The starting design was a 63-residue minibinder for which the model found no convincing placement on its target, a DUF930 domain-containing protein from Hyphomicrobiales. All structures and changes in binding were computed, and none was measured experimentally.

Target: MRRLACALALLLSSAPCSAADAGLAASLRRLEPETRFHQLCDIETMRRIQEEGGPLKPDRMVMDAIRPATATGDTLSGSGAAIRSGGKWYRLAFSCRATGDRMRVLALTYRVGAAIPQKDWESYGLWR

Starting design: MKRYILLKRVPGYLEFEDDDGEKVYVFENLVDPDVDLDDPDEVFDNLYEKYGIDFDDEDSILR

Backbone model:
Amino acid sequence: MRRLACALALLLSSAPCSAADAGLAASLRRLEPETRFHQLCDIETMRRIQEEGGPLKPDRMVMDAIRPATATGDTLSGSGAAIRSGGKWYRLAFSCRATGDRMRVLALTYRVGAAIPQKDWESYGLWR
Amino acid sequence: MKRYILLKRVPGYLEFEDDDGEKVYVFENLVDPDVDLDDPDEVFDNLYEKYGIDFDDEDSILR
Repeated sequence: MRRLACALALLLSSAPCSAADAGLAASLRRLEPETRFHQLCDIETMRRIQEEGGPLKPDRMVMDAIRPATATGDTLSGSGAAIRSGGKWYRLAFSCRATGDRMRVLALTYRVGAAIPQKDWESYGLWR
Repeated sequence: MKRYILLKRVPGYLEFEDDDGEKVYVFENLVDPDVDLDDPDEVFDNLYEKYGIDFDDEDSILR
């Protein structure tokens, strides 16, 4: 009873506390759709990595550090992204599907890879 | 024109409050890496310099 009613119908927490925040939604709507897509997926990816409860606490993400990200239809993906956690940058691959208005994430997968050697940061547009 | 107070900083964006008590959200990746994100004047000056965005102007679009 509680599992079904609470989990499915009412409080998809991702909507009310983040993307459904009226101020955040208004700020997303000010962005042109392509930029909105990038910011939406950026925020959701970092939030999900943090929610996993692992060692990483990401505070920045760059989608096109090593290679450009690609948008095809409603899916934005990249195999050369990077996230920063604890003063280090890590390789990141991700795939993010959003609604047509780029206001909500429908599906997101990611894989965090190895730390990027500091000697490579500048050439990838990464910083300390 | 308007003054902003940083309320909180989460992964991906900053939440500010303006002089009218309204929430304004800034996506960190739109701001240059060398800007002090804890300093609202630097953040909003950077957005204005970089994109021409004036948050007091409702017709402005944050590119």

The first mutant combined the binder loop substitutions p.Asp19Glu and p.Leu62Ile, at positions with no reliable contacts to begin with. The pair was predicted to be helpful and became the reference, the design to beat. Glu19 found no lasting partner, while Ile62 lay against target Leu31 and hydrogen-bonded, backbone to backbone, with target Arg30. This suggested that Ile62 anchored the tail, although its effect was not isolated.

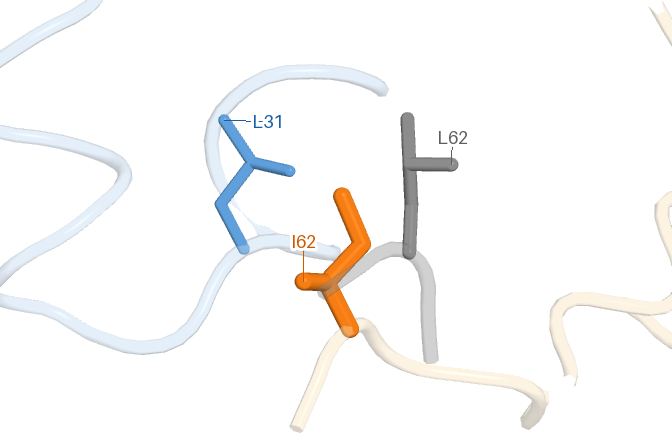
Binder p.Leu62Ile beside target Leu31, with the old side chain gray, the new one orange and target residues blue. Here and below, any dashes link polar atoms that lie close in one sampled model; the text counts only contacts that most of the models share.

The loop substitutions p.Pro11Phe and p.Asp57Glu replaced a proline resting on target Met46 and an aspartate grazing target Arg30. Together they were predicted to be harmful. The binder's placement became uncertain, perhaps because the loop needed proline's rigidity or could not fit phenylalanine.

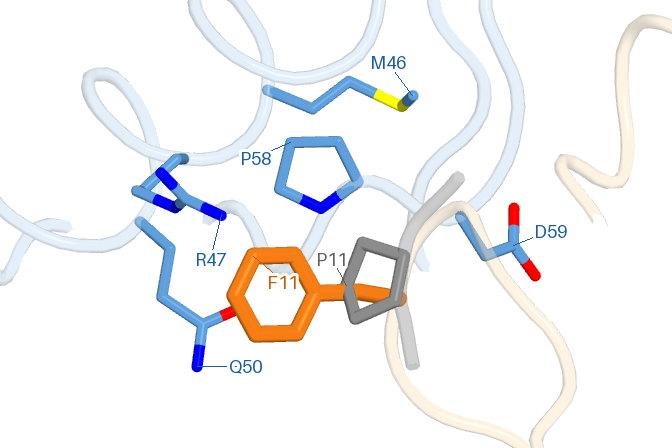
Binder p.Pro11Phe with target Met46, Arg47, Gln50, Pro58 and Asp59.

In the binder's second strand, p.Tyr13Phe took the hydroxyl off a ring that leaned on target Leu24 and Ile43. The prediction was harmful. No dependable arrangement remained, which tyrosine's contacts did not explain.

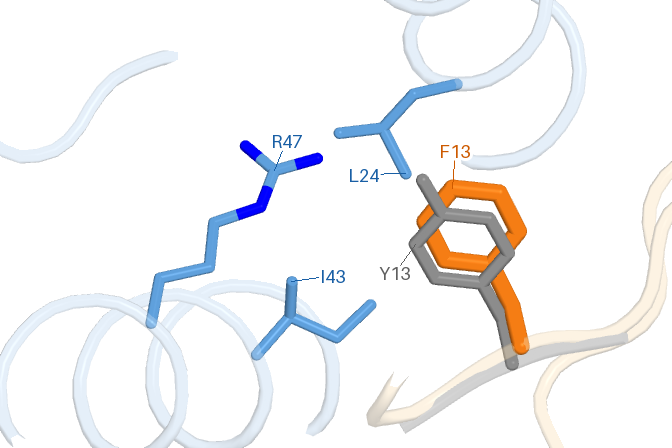
Binder p.Tyr13Phe with target Leu24, Ile43 and Arg47.

With p.Tyr13Lys, the same ring on target Leu24 and Ile43 gave way to a flexible, charged chain. This was also predicted to be harmful. Docking was unresolved, and a charge probably suited that hydrophobic patch poorly.

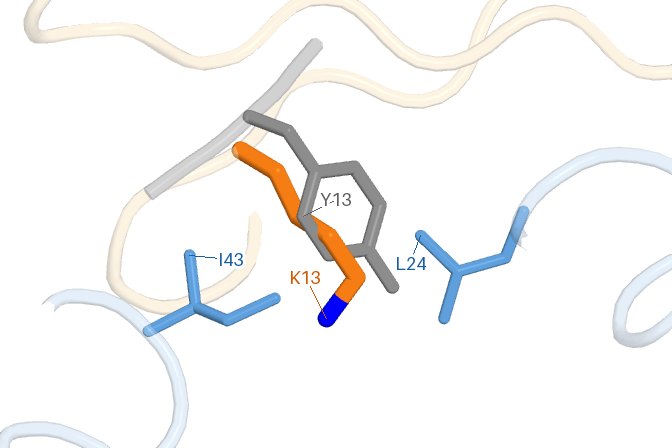
Binder p.Tyr13Lys with target Leu24 and Ile43.

The next mutant paired p.Tyr25His with p.Asn29His. Tyr25, in the binder's third strand, had covered target Ala20, Gly23 and Leu24, hydrogen-bonding to the Ala20 backbone and, through its own backbone, to target Ser27. Asn29, in the following loop, had hydrogen-bonded to target Asp42, Arg60 and the Met61 backbone. The pair was predicted to be very harmful. No credible complex formed, possibly because histidine could not reproduce tyrosine's reach or asparagine's bonding geometry.

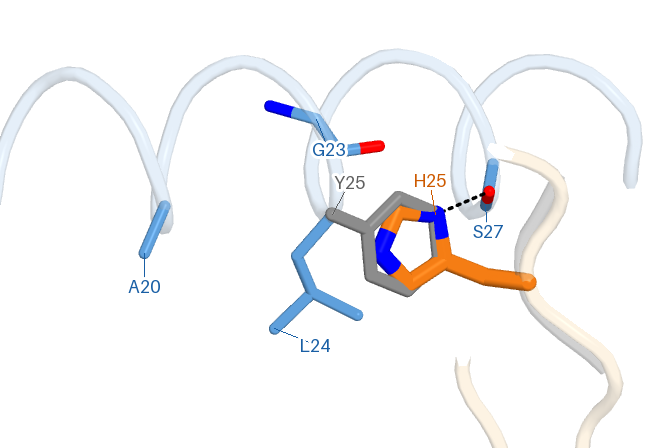
Binder p.Tyr25His with target Ala20, Gly23, Leu24 and Ser27.

Another pairing, p.Tyr25Trp and p.Ile61Leu, enlarged the ring over target Ala20, Gly23 and Leu24 and reshaped a tail residue touching target Arg30. It was predicted to be harmful. The binder had no settled position; tryptophan may have been too bulky, but the leucine could also have been responsible.

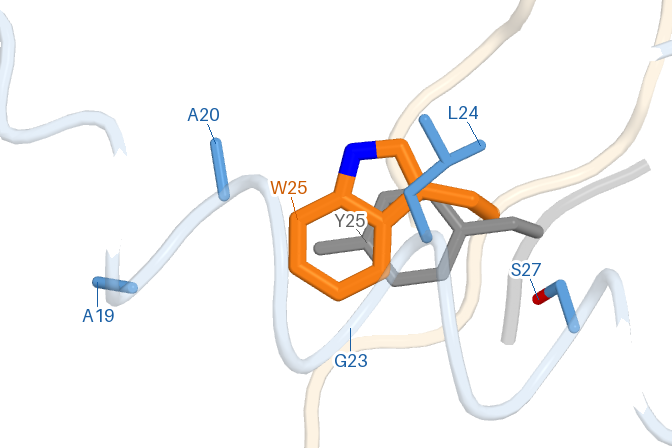
Binder p.Tyr25Trp with target Ala19, Ala20, Gly23, Leu24 and Ser27.

The substitutions p.Glu28Leu and p.Ser60Ile altered a loop glutamate salt-bridged to target Arg60 and a tail serine whose backbone bonded to target Arg30. The model rated them harmful. The pose became unreliable, plausibly because hydrophobic groups were poor partners for these arginines.

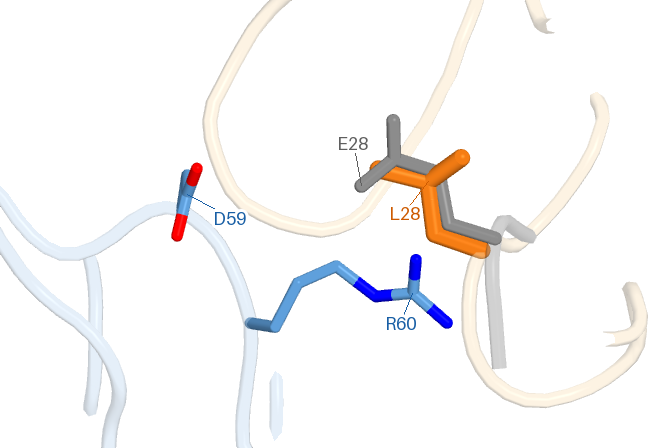
Binder p.Glu28Leu with target Asp59 and Arg60.

In the binder's C-terminal loop, p.Ile53Tyr replaced a residue that only brushed target Arg30. It was predicted to be very helpful, and this mutant became the reference. Tyr53 both lay against the arginine and hydrogen-bonded to it, as suits an aromatic ring with a polar tip. Binder Phe55 largely withdrew from that arginine, while the backbones of binder Asp54 and Ile62 gained hydrogen bonds to target Arg30 and Glu32, respectively. The tyrosine seemed to organize the whole loop.

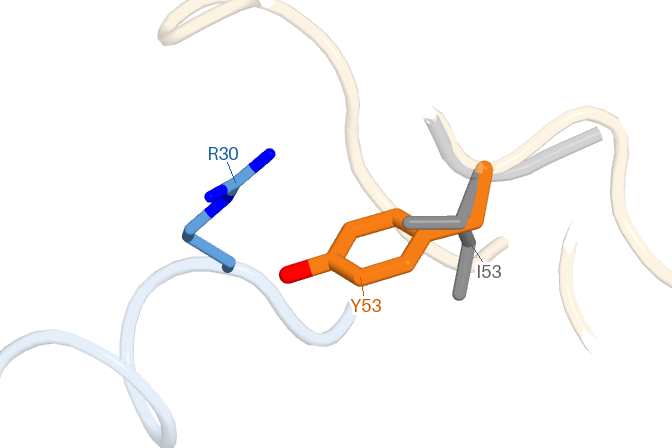
Binder p.Ile53Tyr with target Arg30.

Nearby, p.Phe55Val shrank the side chain that now scarcely reached target Arg30. Predicted to be helpful, it was carried into the reference. The Val55 backbone hydrogen-bonded to the arginine, and binder Pro33 left target Trp127. Removing an underused ring may have let the loop close in.

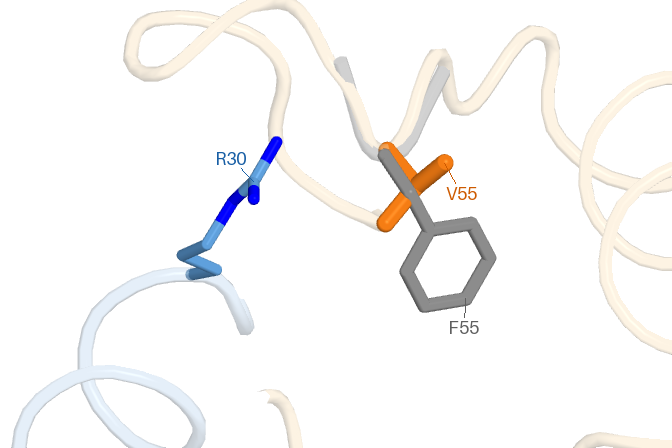
Binder p.Phe55Val with target Arg30.

The substitutions p.Tyr25Met and p.Asp57Ala changed the tyrosine along target Ala20, Gly23, Leu24 and Ser27 and an aspartate whose backbone bonded to target Arg30. They were predicted to be harmless but no improvement, so the reference stood. Met25 covered the same surface without the Ala20 hydrogen bond, Ala57 kept the backbone bond, and binder Arg9 moved away from the like-charged target Arg60. Suitable packing apparently mattered more at position 25 than the hydroxyl.

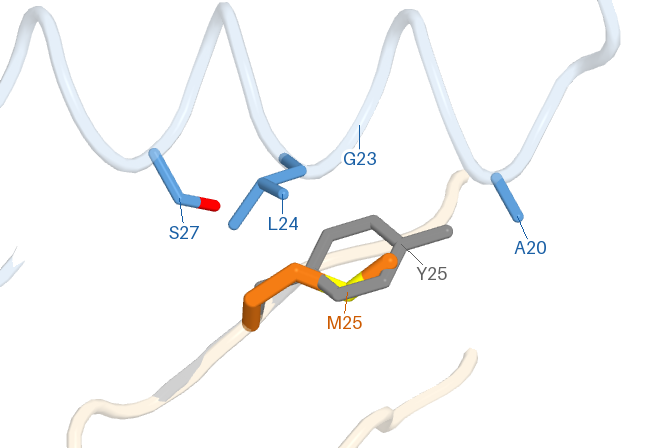
Binder p.Tyr25Met with target Ala20, Gly23, Leu24 and Ser27.

Next came p.Phe27Met with p.Leu30Phe. Binder Phe27, in the third strand, had nestled among target Leu24, Ser27, Leu28, Leu31, Gln39 and Ile43, and binder Leu30 had met target Leu31, Thr35 and Gln39. The combination was predicted to be very harmful. Phe30 kept the leucine's partners, but Met27 reached only Gln39 and Ile43, and binder Asn29 lost its bond to target Arg60. An underfilled pocket was the likely cause.

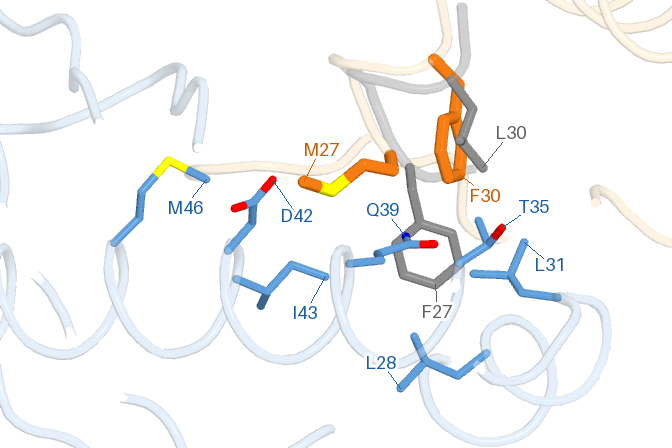
Binder p.Phe27Met and p.Leu30Phe with target Leu28, Leu31, Thr35, Gln39, Asp42, Ile43 and Met46.

On its own, p.Phe27Leu exchanged the ring in that leucine-lined pocket for a smaller branched group. The predicted harm was large. Leu27 touched only target Gln39 and Ile43, while binder Tyr13, Asn29 and Leu30 all lost contacts. Hydrophobicity alone seemed insufficient without the ring's size and shape.

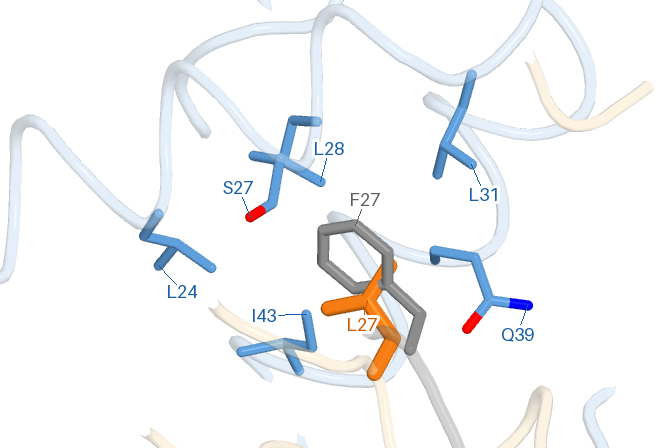
Binder p.Phe27Leu with target Leu24, Ser27, Leu28, Leu31, Gln39 and Ile43.

In the tail, p.Ser60Asp added a charge where the serine backbone had bonded to target Arg30. It was predicted to be very harmful. Despite its complementary charge, Asp60 hardly met the arginine, and binder Tyr53 and Ile62 lost their bonds to that residue too. The loop's shape may have depended on a small side chain here.

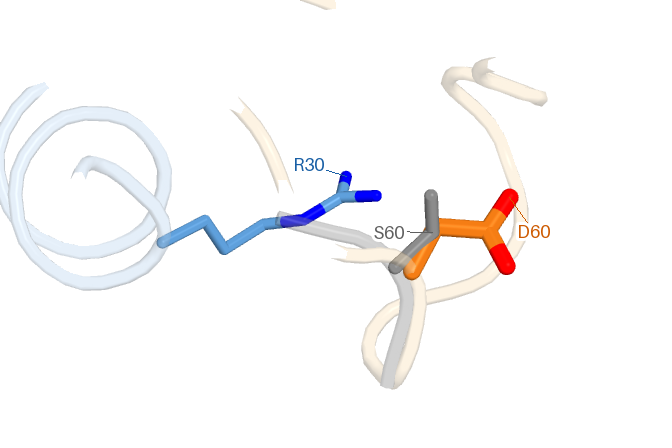
Binder p.Ser60Asp with target Arg30.

The substitutions p.Tyr13Ile and p.Val55Glu replaced a ring resting on target Ile43 and a valine bonded through its backbone to target Arg30. The forecast was harmful. Both contacts survived and Glu55 added a salt bridge to the arginine, although binder Leu30 left target Thr35. The contacts gave no clear explanation, but every mutant lacking Tyr13 had fared worse.

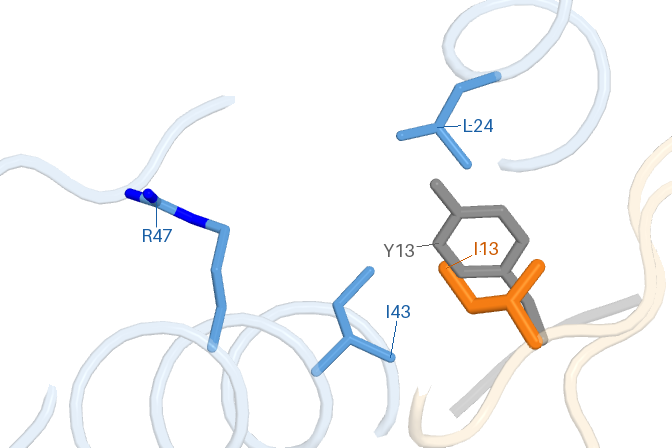
Binder p.Tyr13Ile with target Leu24, Ile43 and Arg47.

With p.Phe27Ser, a small polar group replaced the ring between the target leucines and Ile43. This was predicted to be highly harmful. The serine hydrogen-bonded to target Gln39 but touched none of the hydrophobic lining, and binder Tyr25, Asn29 and Leu30 shed contacts. The new bond presumably could not pay for the vacated pocket.

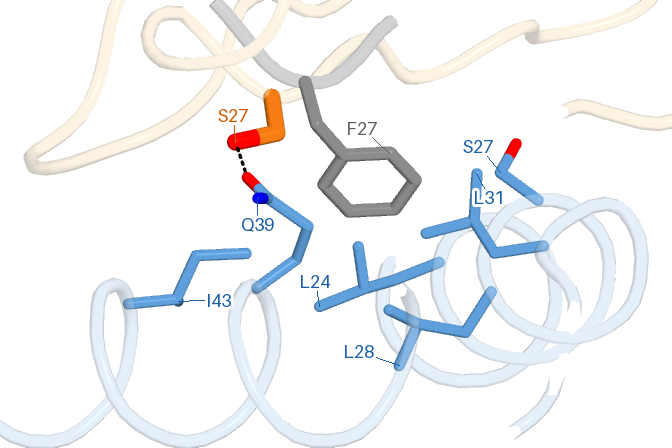
Binder p.Phe27Ser with target Leu24, Ser27, Leu28, Leu31, Gln39 and Ile43.

The substitution p.Asp54Trp put a bulky ring on a loop residue whose backbone bonded to target Arg30. The model judged it very harmful. Trp54 made no persistent contact, and the backbones of binder Ser60 and Tyr25 lost their bonds to target Arg30 and Ser27, respectively. Aspartate may have supported the turn around the arginine.

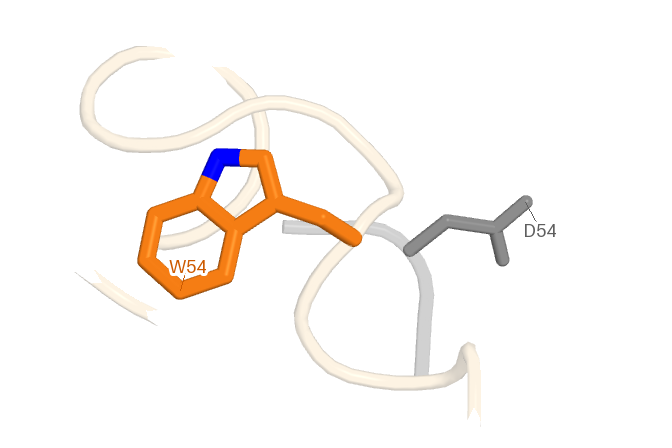
Binder p.Asp54Trp, with no target residue near enough to be drawn.

The tail substitutions p.Ser60Gln and p.Arg63Asn changed the serine bonded to target Arg30 and the arginine lying against target Glu32. Together they were predicted to be very harmful. Gln60 only skimmed Arg30, Asn63 only skimmed Glu32 and Thr35, and binder Tyr25 and Leu30 lost contacts. Crowding at position 60 would fit the earlier mutants, although losing a positive charge beside the glutamate could have contributed.

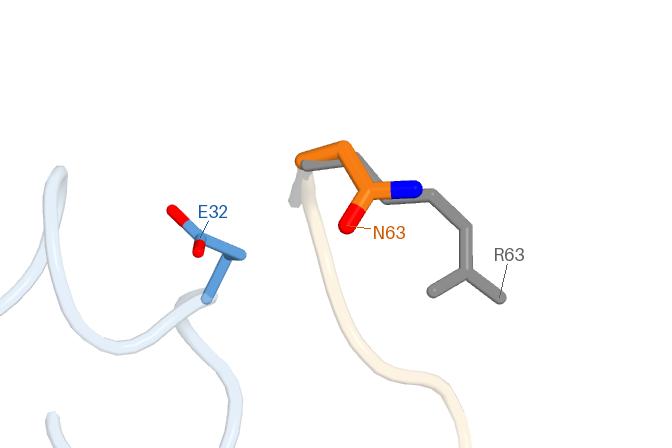
Binder p.Arg63Asn with target Glu32.

The best design overall carried p.Asp19Glu, p.Leu62Ile, p.Ile53Tyr and p.Phe55Val. It was predicted to bind far better than the starting design, with a confidently modelled interface.

Final design: MKRYILLKRVPGYLEFEDEDGEKVYVFENLVDPDVDLDDPDEVFDNLYEKYGYDVDDEDSIIR

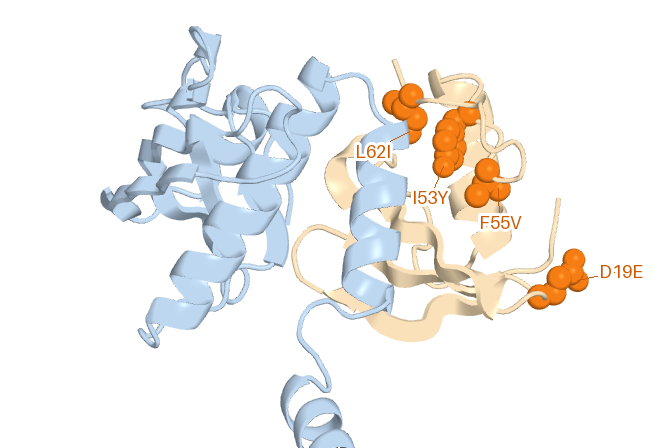
The final complex, with the target pale blue, the binder pale orange and side chains that differ from the start as orange spheres.

The predictions favored a binder that filled the hydrophobic pocket around target Leu24, Leu28, Leu31 and Ile43 with Phe27, flanked by Tyr13 and Leu30. Binder position 25 suited tyrosine, or possibly methionine, along the target helix from Ala20 to Ser27. Binder Pro11 on target Met46, and Glu28 and Asn29 near target Arg60, appeared worth keeping, though they were changed only in pairs.

They also favored wrapping target Arg30 with binder Tyr53 and backbone hydrogen bonds from Asp54, Val55, Asp57 and Ser60, while Ile62 paired with the target backbone at Arg30 and Glu32. They argued against smaller side chains at binder position 27, replacing Tyr13, bulk at 54 and 55, and enlarging Ser60. Acidic residues added near target Arg30 brought no predicted gain, suggesting that the loop's fit mattered more than extra charge.